# Antibody interface with Xanthobacter NifW

The starting design is an antibody Fv of 229 residues that sits on a mostly helical surface of its target, the nitrogenase-stabilizing/protective protein NifW from Xanthobacter.

Target sequence: MSIIDKLKSLHSAEEFFEVLQVEYQPEVLQVLRLHILRRMGQYLVSAEFDGMSEEEIYSAAQTMLGQAYADFIASNPMAERVFKVLKEHDPNRPAAPAAKPAFVQLGSLKTGS

Starting design: VH: QVQLVQSGAEVKKPGSSVKVSCKASGYDFGLGYLHWVRQAPGQGLEWIGVIFAEVGFIAYNQKFKGRATITADKSTSTAYMELSSLRSEDTAVYYCARREPSADPGGYIFDVWGQGTLVTVSS VL: QIQLTQSPSSLSASVGDRVTITCSASSSVSAMYWYQQKPGKAPKAWIYKTSTLFSGVPSRFSGSGSGTDYTLTISSLQPEDFATYYCQQVNVVPYTFGGGTKVEIK

Backbone model:
């Protein structure tokens, strides 16, 4: 099964994040669920993947999902409020935002590790 | 007023690394995208990658696989792009550029650019 | 990746001329984005969503197209329009730019 066929078979927003290995906060995604499903459905219909390897398609879809998630956090007032509350109560809060997870996701794909 | 101010020009030897900084002001740095784009002398524009610091989202052009590292320090509103194993063809002006978050993908335009940082790679 | 081919690579025209720049994508995209760059300066946002002018862009500029074929048109060229214009796609990573069209004013 190709990655595109796999992605088209998904029924929940959580499945997209799990399959594409994009980190998310469940409480934030509860607010954004329908927005994510709509964006990914539209992307899978309209994007041209001809001539791309499975790894390239995976990386492109992973990036699109990550952008959609970040876009909706910053543009949806309820999602932004939930995100900020979770950030304030994070017991492991560093001096900078919890930056570690995002580069690990894409770095693993890009490095092949 | 949104501004991106980059570090100064650098001269590097092949095989070394360069780290370019981009200090943002006038907006919530962590809740926005910062892209890196380069332009070789007399050439067009080439996308390197992007960071959205608060969410921890980072993506790279596969061309720079293993050589480019994009980071950010929210406390100083500064993003960094490090390019390792430099070659003469990496000689370029390196730009940081902002994209505002948008619920409409049609709004994906790099609306504010830094002044550029010339990186010259020569022996 | 999606390759963008701009045509012409350069042109010379007189003040008042109508100028058309084309951008052809190797695969269909949903919109085209345009930047203006003057020598020694960073690019400036110019046109987004194919046809929407960025803030401060003169109304003599227009954008159009769909699928693989897009254009930027200057209806009456002015001396300040001397620049290189780049198209960009953001449909699929890596994001890519056209090779640029240099517009020179006689």
């Amino acid at each position: 099964m190709s990655i595109i066929d796999k992605l088209k078979s998904l029924h929940s927003a959580e499945e997209f994040f799990e399959v594409l290995q994009v980190e998310y906060q469940p409480e934030v995604l509860q607010v954004l669920r329908l927005h994510i499903l709509r964006r990914m459905g539209q992307y899978l219909v309209s994007a041209e993947f001809d001539g791309m390897s499975e790894e390239e398609i995976y990386s492109a879809a992973q990036t699109m999902l990550g952008q959609a998630y970040a876009d909706f956090i910053a543009s949806n007032p309820m999602a932004e409020r939930v995100f900020k509350v979770l950030k304030e109560h994070d017991p492991n809060r560093p001096a900078a935002p919890a930056a570690k997870p995002a580069f690990v996701q894409l770095g693993s794909l890009k490095t092949g590790s | 007023q949104v501004q991106l101010v980059q570090s100064g020009a650098e001269v590097k030897k092949p095989g070394s690394s360069v780290k370019v900084s981009c200090k943002a002001s006038g907006y919530d740095f962590g809740l926005g995208y910062l892209h890196w784009v380069r332009q070789a002398p007399g050439q067009g524009l080439e996308w390197i990658g992007v960071i959205f610091a608060e969410v921890g989202f980072i993506a790279y052009n596969q061309k720079f696989k293993g050589r480019a590292t994009i980071t950010a320090d929210k406390s100083t509103s500064t993003a960094y792009m490090e390019l390792s194993s430099l070659r003469s063809e990496d000689t370029a002006v390196y730009y940081c550029a902002r994209r505002e978050p948008s619920a409409d993908p049609g709004g994906y335009i790099f609306d504010v650019w830094g002044q550029g940082t010339l990186v010259t790679v020569s022996s | 990746q999606i390759q963008l081919t701009q045509s012409p690579s350069s042109l010379s025209a007189s003040v008042g001329d109508r100028v058309t720049i084309t951008c052809s994508a190797s695969s269909s995209v949903s919109a085209m984005y345009w930047y203006q760059q003057k020598p020694g300066k960073a690019p400036k946002a110019w046109i987004y969503k194919t046809s929407t002018l960025f803030s401060g862009v003169p109304s003599r500029f227009s954008g159009s197209g769909s699928g693989t074929d897009y254009t930027l048109t200057i209806s009456s060229l002015q001396p300040e329009d001397f620049a290189t214009y780049y198209c960009q796609q953001v449909n699929v990573v890596p994001y890519t730019f056209g090779g640029g069209t240099k517009v020179e004013i006689k």

All structures and binding outcomes here are computed predictions rather than measurements. Residues are numbered sequentially along each chain, not by an antibody numbering scheme.

Heavy-chain Tyr33, Arg99, Ser102 and Tyr108 converge on target Asp71, with Arg99 forming a salt bridge. CDR-H2 lies along the same target helix and reaches Phe83 and Lys87, while CDR-H3 extends to target Arg39. The light chain meets target Glu48, Met52, Ala60, Thr63 and Gln67.

Each step mutates the baseline, meaning the best design so far, and is compared with it.

## CDR-H3 and the CDR-H2 edge

Step 1 changes heavy-chain serine 102 to histidine and proline 105 to serine. Ser102 hydrogen-bonds through its backbone to target Asp71, and Pro105 rests against target Arg39. The predicted binding verdict for the pair: worsened.

His102 only grazes target Asp71 and Ser75, and Ser105 finds no lasting partner. The antibody shifts, and heavy-chain Ala59 loses contact with target Thr63. Removing proline may loosen the loop, but the effects of the two mutations cannot be separated. Neither is kept.

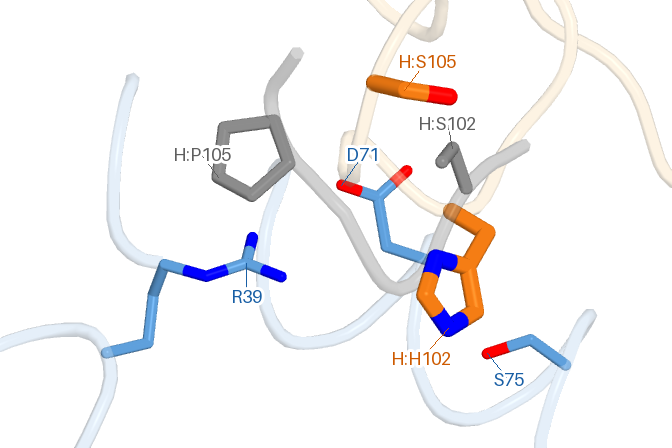
Heavy-chain serine 102 to histidine and proline 105 to serine, with old side chains in gray, new ones in orange, and target Arg39, Asp71 and Ser75 in blue. Each close-up shows one of several predicted models, with close polar atoms joined by dashes; the text goes by what most predictions agree on, which may be fewer bonds.

Step 2 changes heavy-chain glutamate 54 to lysine. Glu54 lies against target Phe83 and forms a salt bridge with target Lys87. Applied to this binder, the mutation is predicted to be highly detrimental to binding, and it is dropped.

The variant has no reliable placement on the target. The charge reversal probably replaces attraction to Lys87 with repulsion, in a spot where heavy-chain framework Lys74 already brings positive charge close.

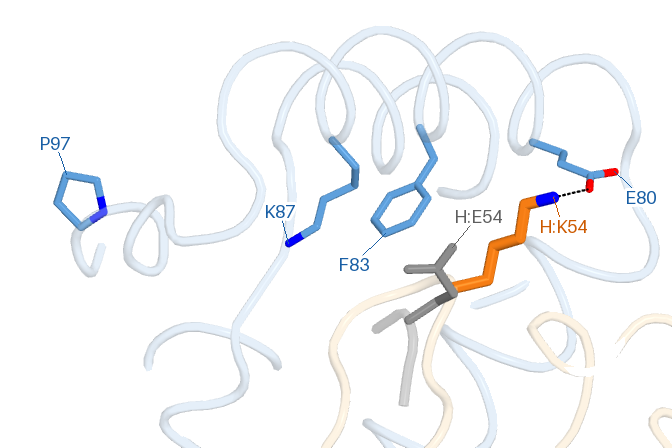
Heavy-chain glutamate 54 to lysine, with target Glu80, Phe83, Lys87 and Pro97.

Step 3 changes heavy-chain alanine 103 to glutamate and tyrosine 108 to arginine. Ala103 touches target Phe72 and makes a backbone hydrogen bond to target Arg39, while Tyr108 hydrogen-bonds to target Arg39 and Asp71. With both on the binder, predicted binding is sharply down against the baseline, which stays in place.

The modelled complex is too uncertain to show new contacts. Two added charges could disturb the polar network around Arg39 and Asp71, though this step cannot assign blame to either.

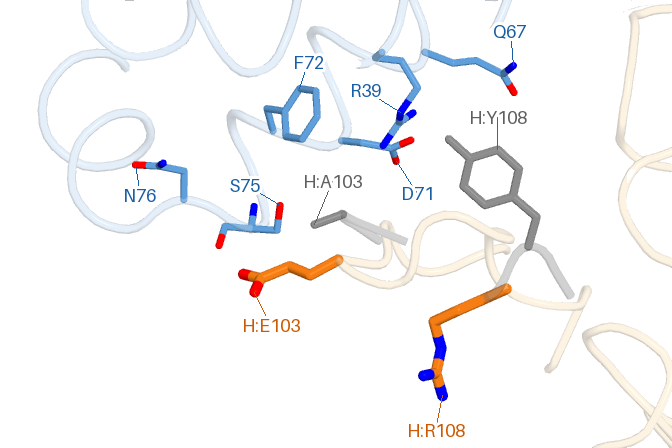
Heavy-chain alanine 103 to glutamate and tyrosine 108 to arginine, overlaid on the earlier pose near target Arg39, Asp71, Phe72 and Ser75.

Step 4 changes heavy-chain proline 105 to isoleucine, at the contact with target Arg39. As a variant of the baseline, this is expected to be about as effective a binder, and it is not adopted.

Ile105 keeps the Arg39 contact and adds target Tyr43, while a shift in pose brings light-chain Val92 against target Ala60. The proline ring appears dispensable when another nonpolar side chain takes its place, although the extra contacts bring no clear gain.

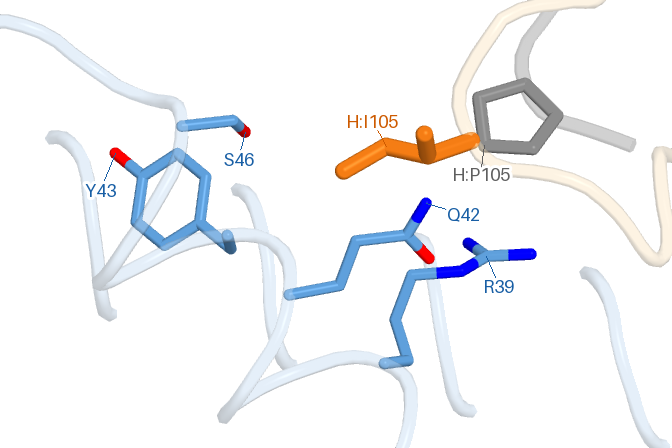
Heavy-chain proline 105 to isoleucine, with target Arg39, Gln42, Tyr43 and Ser46.

## Heavy-chain loops around target Asp71

Step 5 changes heavy-chain proline 101 to histidine and serine 102 to lysine. Pro101 sits against target Ala74, next to the backbone hydrogen bond from Ser102 to target Asp71. The computed binding verdict: greatly worsened, so the baseline stands.

No dependable pose emerges. Two larger side chains may fit poorly where the loop runs close to the helix, but neither is tested alone.

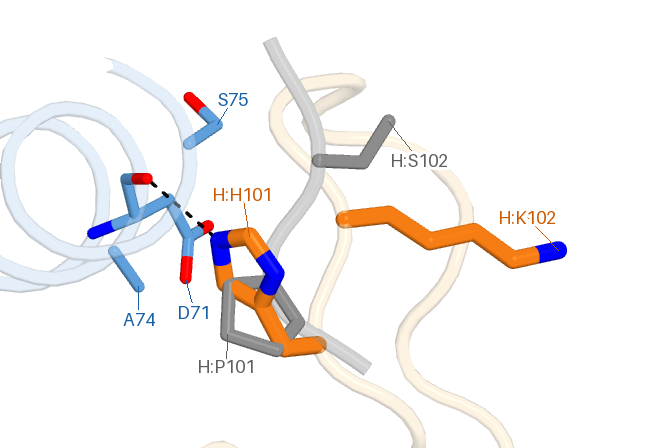
Heavy-chain proline 101 to histidine and serine 102 to lysine, with target Asp71, Ala74 and Ser75.

Step 6 changes heavy-chain tyrosine 33 to glutamine and tyrosine 108 to leucine. Tyr33 covers target Gln67, Ala70 and Asp71, hydrogen-bonding to the backbones of Gln67 and Asp71 and to the Asp71 side chain. Tyr108 bonds to target Arg39 and Asp71. Applied together, the mutations are predicted to be very harmful to binding and are discarded.

The antibody cannot be placed with confidence. Losing both aromatic rings plausibly strips packing surface from the center of the interface.

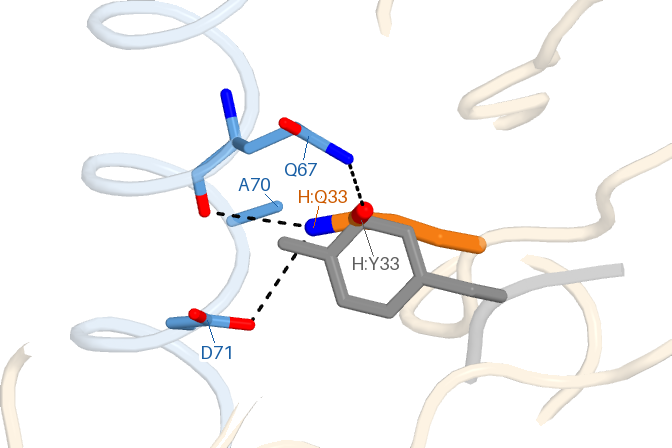
Heavy-chain tyrosine 33 to glutamine, with target Gln67, Ala70 and Asp71.

Step 7 changes heavy-chain leucine 31 to isoleucine and tyrosine 108 to arginine. Leu31 only brushes target Ala74, Glu80 and Lys84, whereas Tyr108 hydrogen-bonds to target Arg39 and Asp71. With this pair on the binder, modelled binding falls far below the baseline, and neither mutation is retained.

There is no trustworthy pose to inspect. Arg108 is shared with step 3, which suggests it is poorly tolerated in these combinations, but a contribution from Ile31 cannot be excluded.

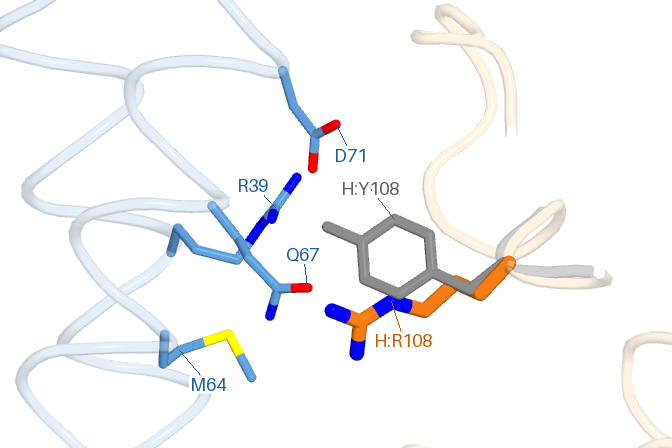
Heavy-chain tyrosine 108 to arginine, overlaid on the earlier pose with target Arg39, Met64, Gln67 and Asp71.

Step 8 changes heavy-chain tyrosine 33 to lysine and serine 102 to arginine. Both original residues hydrogen-bond to target Asp71, and Tyr33 also covers target Gln67 and Ala70. As a variant of the baseline, this is predicted to be a much weaker binder, and it is set aside.

Its position on the target is unresolved. Positive charges might seem suited to an aspartate, but heavy-chain Arg99 already pairs with Asp71. The newcomers may crowd it with like charge, and lysine lacks the flat face of a ring.

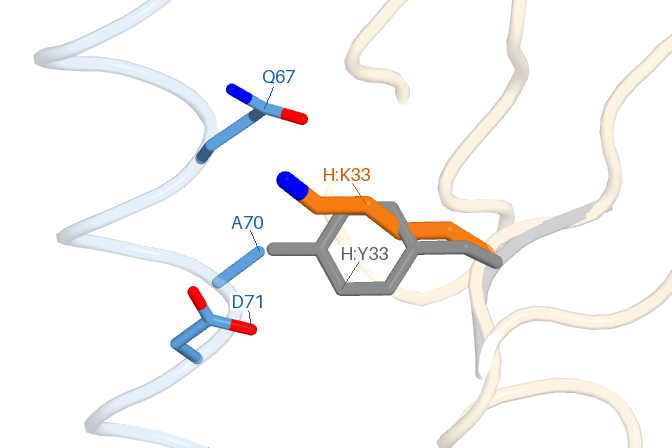
Heavy-chain tyrosine 33 to lysine, overlaid on the earlier pose with target Gln67, Ala70 and Asp71.

Step 9 changes heavy-chain aspartate 104 to alanine. Asp104 makes only glancing contact with target Arg39. The predicted binding verdict: worsened, leaving the starting design as the baseline.

Ala104 has no persistent target contact, and the pose moves. Direct contacts do not explain the loss; the aspartate may shape the loop or attract Arg39 from a distance.

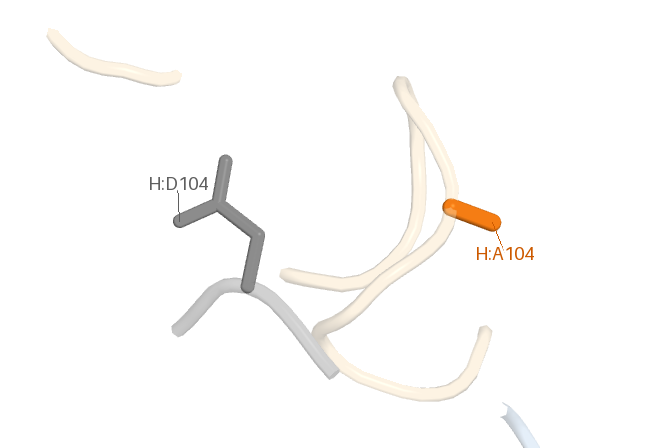
Heavy-chain aspartate 104 to alanine, with the old binder overlaid on the new pose and no target residue near enough to draw.

## CDR-L3 beside target Ala60 and Thr63

Step 10 changes light-chain valine 93 to proline. Val93 nestles against target Ala60 and Thr63. Applied to this binder, the mutation is predicted to be highly beneficial for binding, and the variant becomes the baseline.

Pro93 keeps both contacts and adds target Met64. As the pose adjusts, light-chain Val92 reaches target Phe49 and light-chain Tyr95 settles against target Gln67. Proline restricts the backbone, so it may hold CDR-L3 in a shape that suits this largely nonpolar patch.

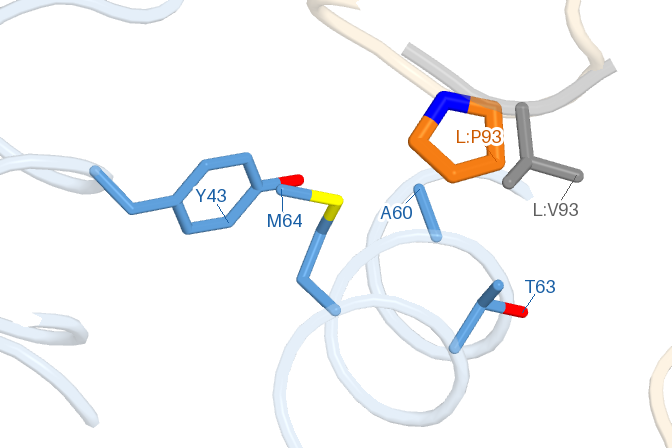
Light-chain valine 93 to proline, with target Tyr43, Ala60, Thr63 and Met64.

## Heavy-chain contacts along the target helices

Step 11 changes heavy-chain glutamate 54 to arginine. In the new baseline, Glu54 still touches target Phe83 and pairs with target Lys87. With arginine on the binder, computed binding is steeply down against the baseline, so Glu54 stays.

Arg54 keeps the Phe83 contact and forms a salt bridge with target Glu80 instead. That bridge apparently cannot replace the original. Together with step 2, this points to a preference for negative charge near Lys87.

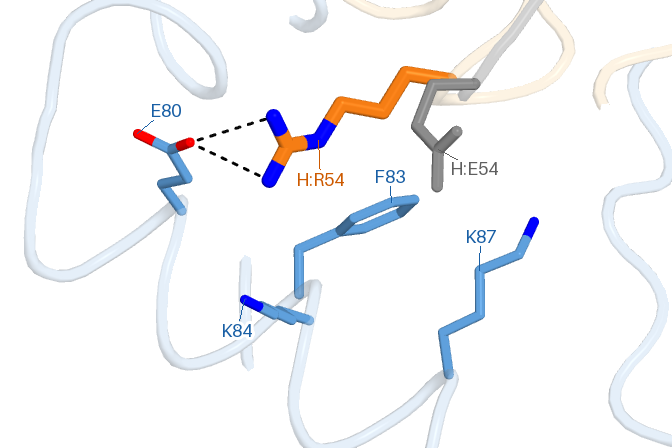
Heavy-chain glutamate 54 to arginine, with target Glu80, Phe83, Lys84 and Lys87.

Step 12 changes heavy-chain alanine 103 to glutamate. In this baseline, Ala103 contributes a backbone hydrogen bond to target Arg39. The variant is predicted to be a roughly equally effective binder and is not carried forward.

Glu103 preserves that bond, lies against target Phe72 and Ser75, and hydrogen-bonds to Ser75. Light-chain Val92 also gains contact with target Met64. The cost of partly removing a charge from water may offset these additions. The result casts more suspicion on Arg108 in step 3, although the baselines differ.

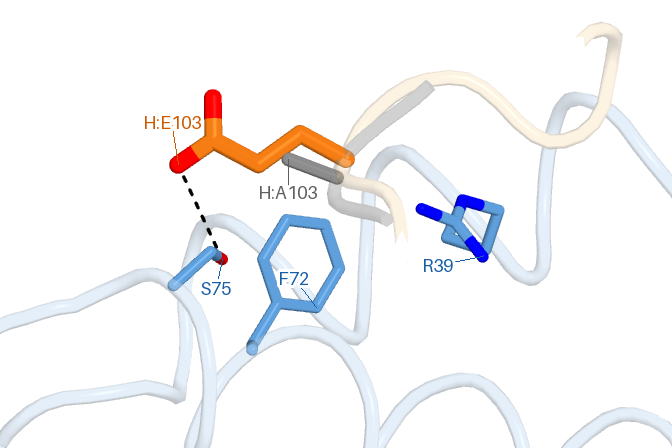
Heavy-chain alanine 103 to glutamate, with target Arg39, Phe72 and Ser75.

Step 13 changes heavy-chain phenylalanine 57 to isoleucine and serine 102 to glycine. Phe57 spans target Thr63, Gly66 and Gln67, and the Ser102 backbone bonds to target Asp71. The modelled binding verdict: greatly worsened, and the pair is rejected.

Gly102 retains its backbone bond, but Ile57 meets target Val22 and Gln62 in a shifted pose. Heavy-chain Val55, Pro101 and Ala103 lose their respective contacts with target Ala70, Ala74 and Arg39, while heavy-chain Leu31 gains target Phe83. A ring may fit better over the shallow surface at Gly66, or glycine may make CDR-H3 too flexible.

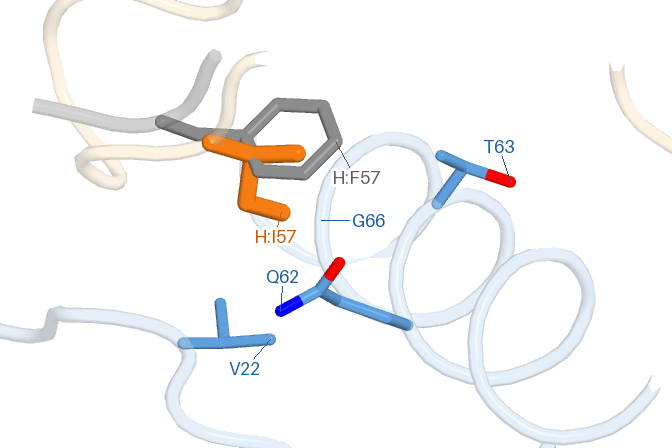
Heavy-chain phenylalanine 57 to isoleucine, with the old binder overlaid on the new pose beside target Val22, Gln62, Thr63 and Gly66.

Step 14 changes heavy-chain tyrosine 33 to phenylalanine and tyrosine 108 to arginine. Tyr33 covers target Gln67, Ala70 and Asp71, with hydrogen bonds to Gln67 and Asp71. Tyr108 bonds to target Arg39 and Asp71 and also leans on the latter. Applied to this binder, the pair is predicted to be beneficial for binding, and both mutations enter the baseline.

Phe33 keeps the ring contacts without the hydrogen bonds, and Arg108 has no stable target partner. The contacts do not explain the gain, and neither mutation can be credited alone. Since Arg108 also appears in steps 3 and 7, its effect may depend on context, such as heavy-chain Phe33 or light-chain Pro93.

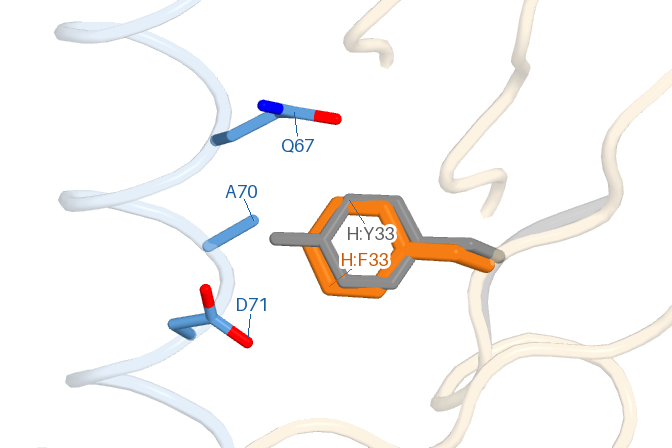
Heavy-chain tyrosine 33 to phenylalanine, with target Gln67, Ala70 and Asp71.

## The whole interface

The best design combines light-chain valine 93 to proline with heavy-chain tyrosine 33 to phenylalanine and tyrosine 108 to arginine. It is predicted to bind far better than the start, and its interface is modelled with confidence.

Final design: VH: QVQLVQSGAEVKKPGSSVKVSCKASGYDFGLGFLHWVRQAPGQGLEWIGVIFAEVGFIAYNQKFKGRATITADKSTSTAYMELSSLRSEDTAVYYCARREPSADPGGRIFDVWGQGTLVTVSS VL: QIQLTQSPSSLSASVGDRVTITCSASSSVSAMYWYQQKPGKAPKAWIYKTSTLFSGVPSRFSGSGSGTDYTLTISSLQPEDFATYYCQQVNVPPYTFGGGTKVEIK

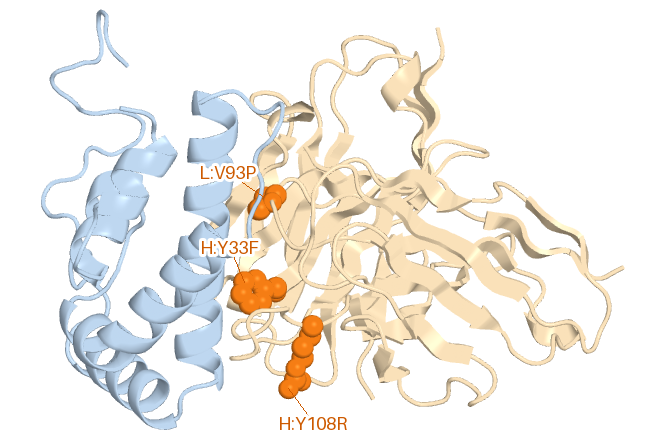
The final complex, with the target in pale blue, the binder in pale orange and side chains that differ from the start as orange spheres.

The predictions most clearly favor proline at light-chain position 93, against target Ala60, Thr63 and Met64, with nonpolar light-chain Val92 beside it. They also favor an acidic heavy-chain residue 54 facing target Lys87. Paired mutations suggest keeping aromatic rings at heavy-chain positions 33 and 57, although position 33 can do without its hydroxyl in the final context.

In CDR-H3, the favored design retains heavy-chain Asp104, the backbone hydrogen bonds from Ser102 and Ala103, and the salt bridge from Arg99 to target Asp71, which no step tests directly. Heavy-chain Glu103 and Ile105 are each tolerated, but their added contacts do not improve predicted binding.

On the heavy chain, the predictions argue against positive charge at position 54 and, less directly, against bulky or basic replacements at positions 101 and 102. They support Arg108 only alongside heavy-chain Phe33 and light-chain Pro93.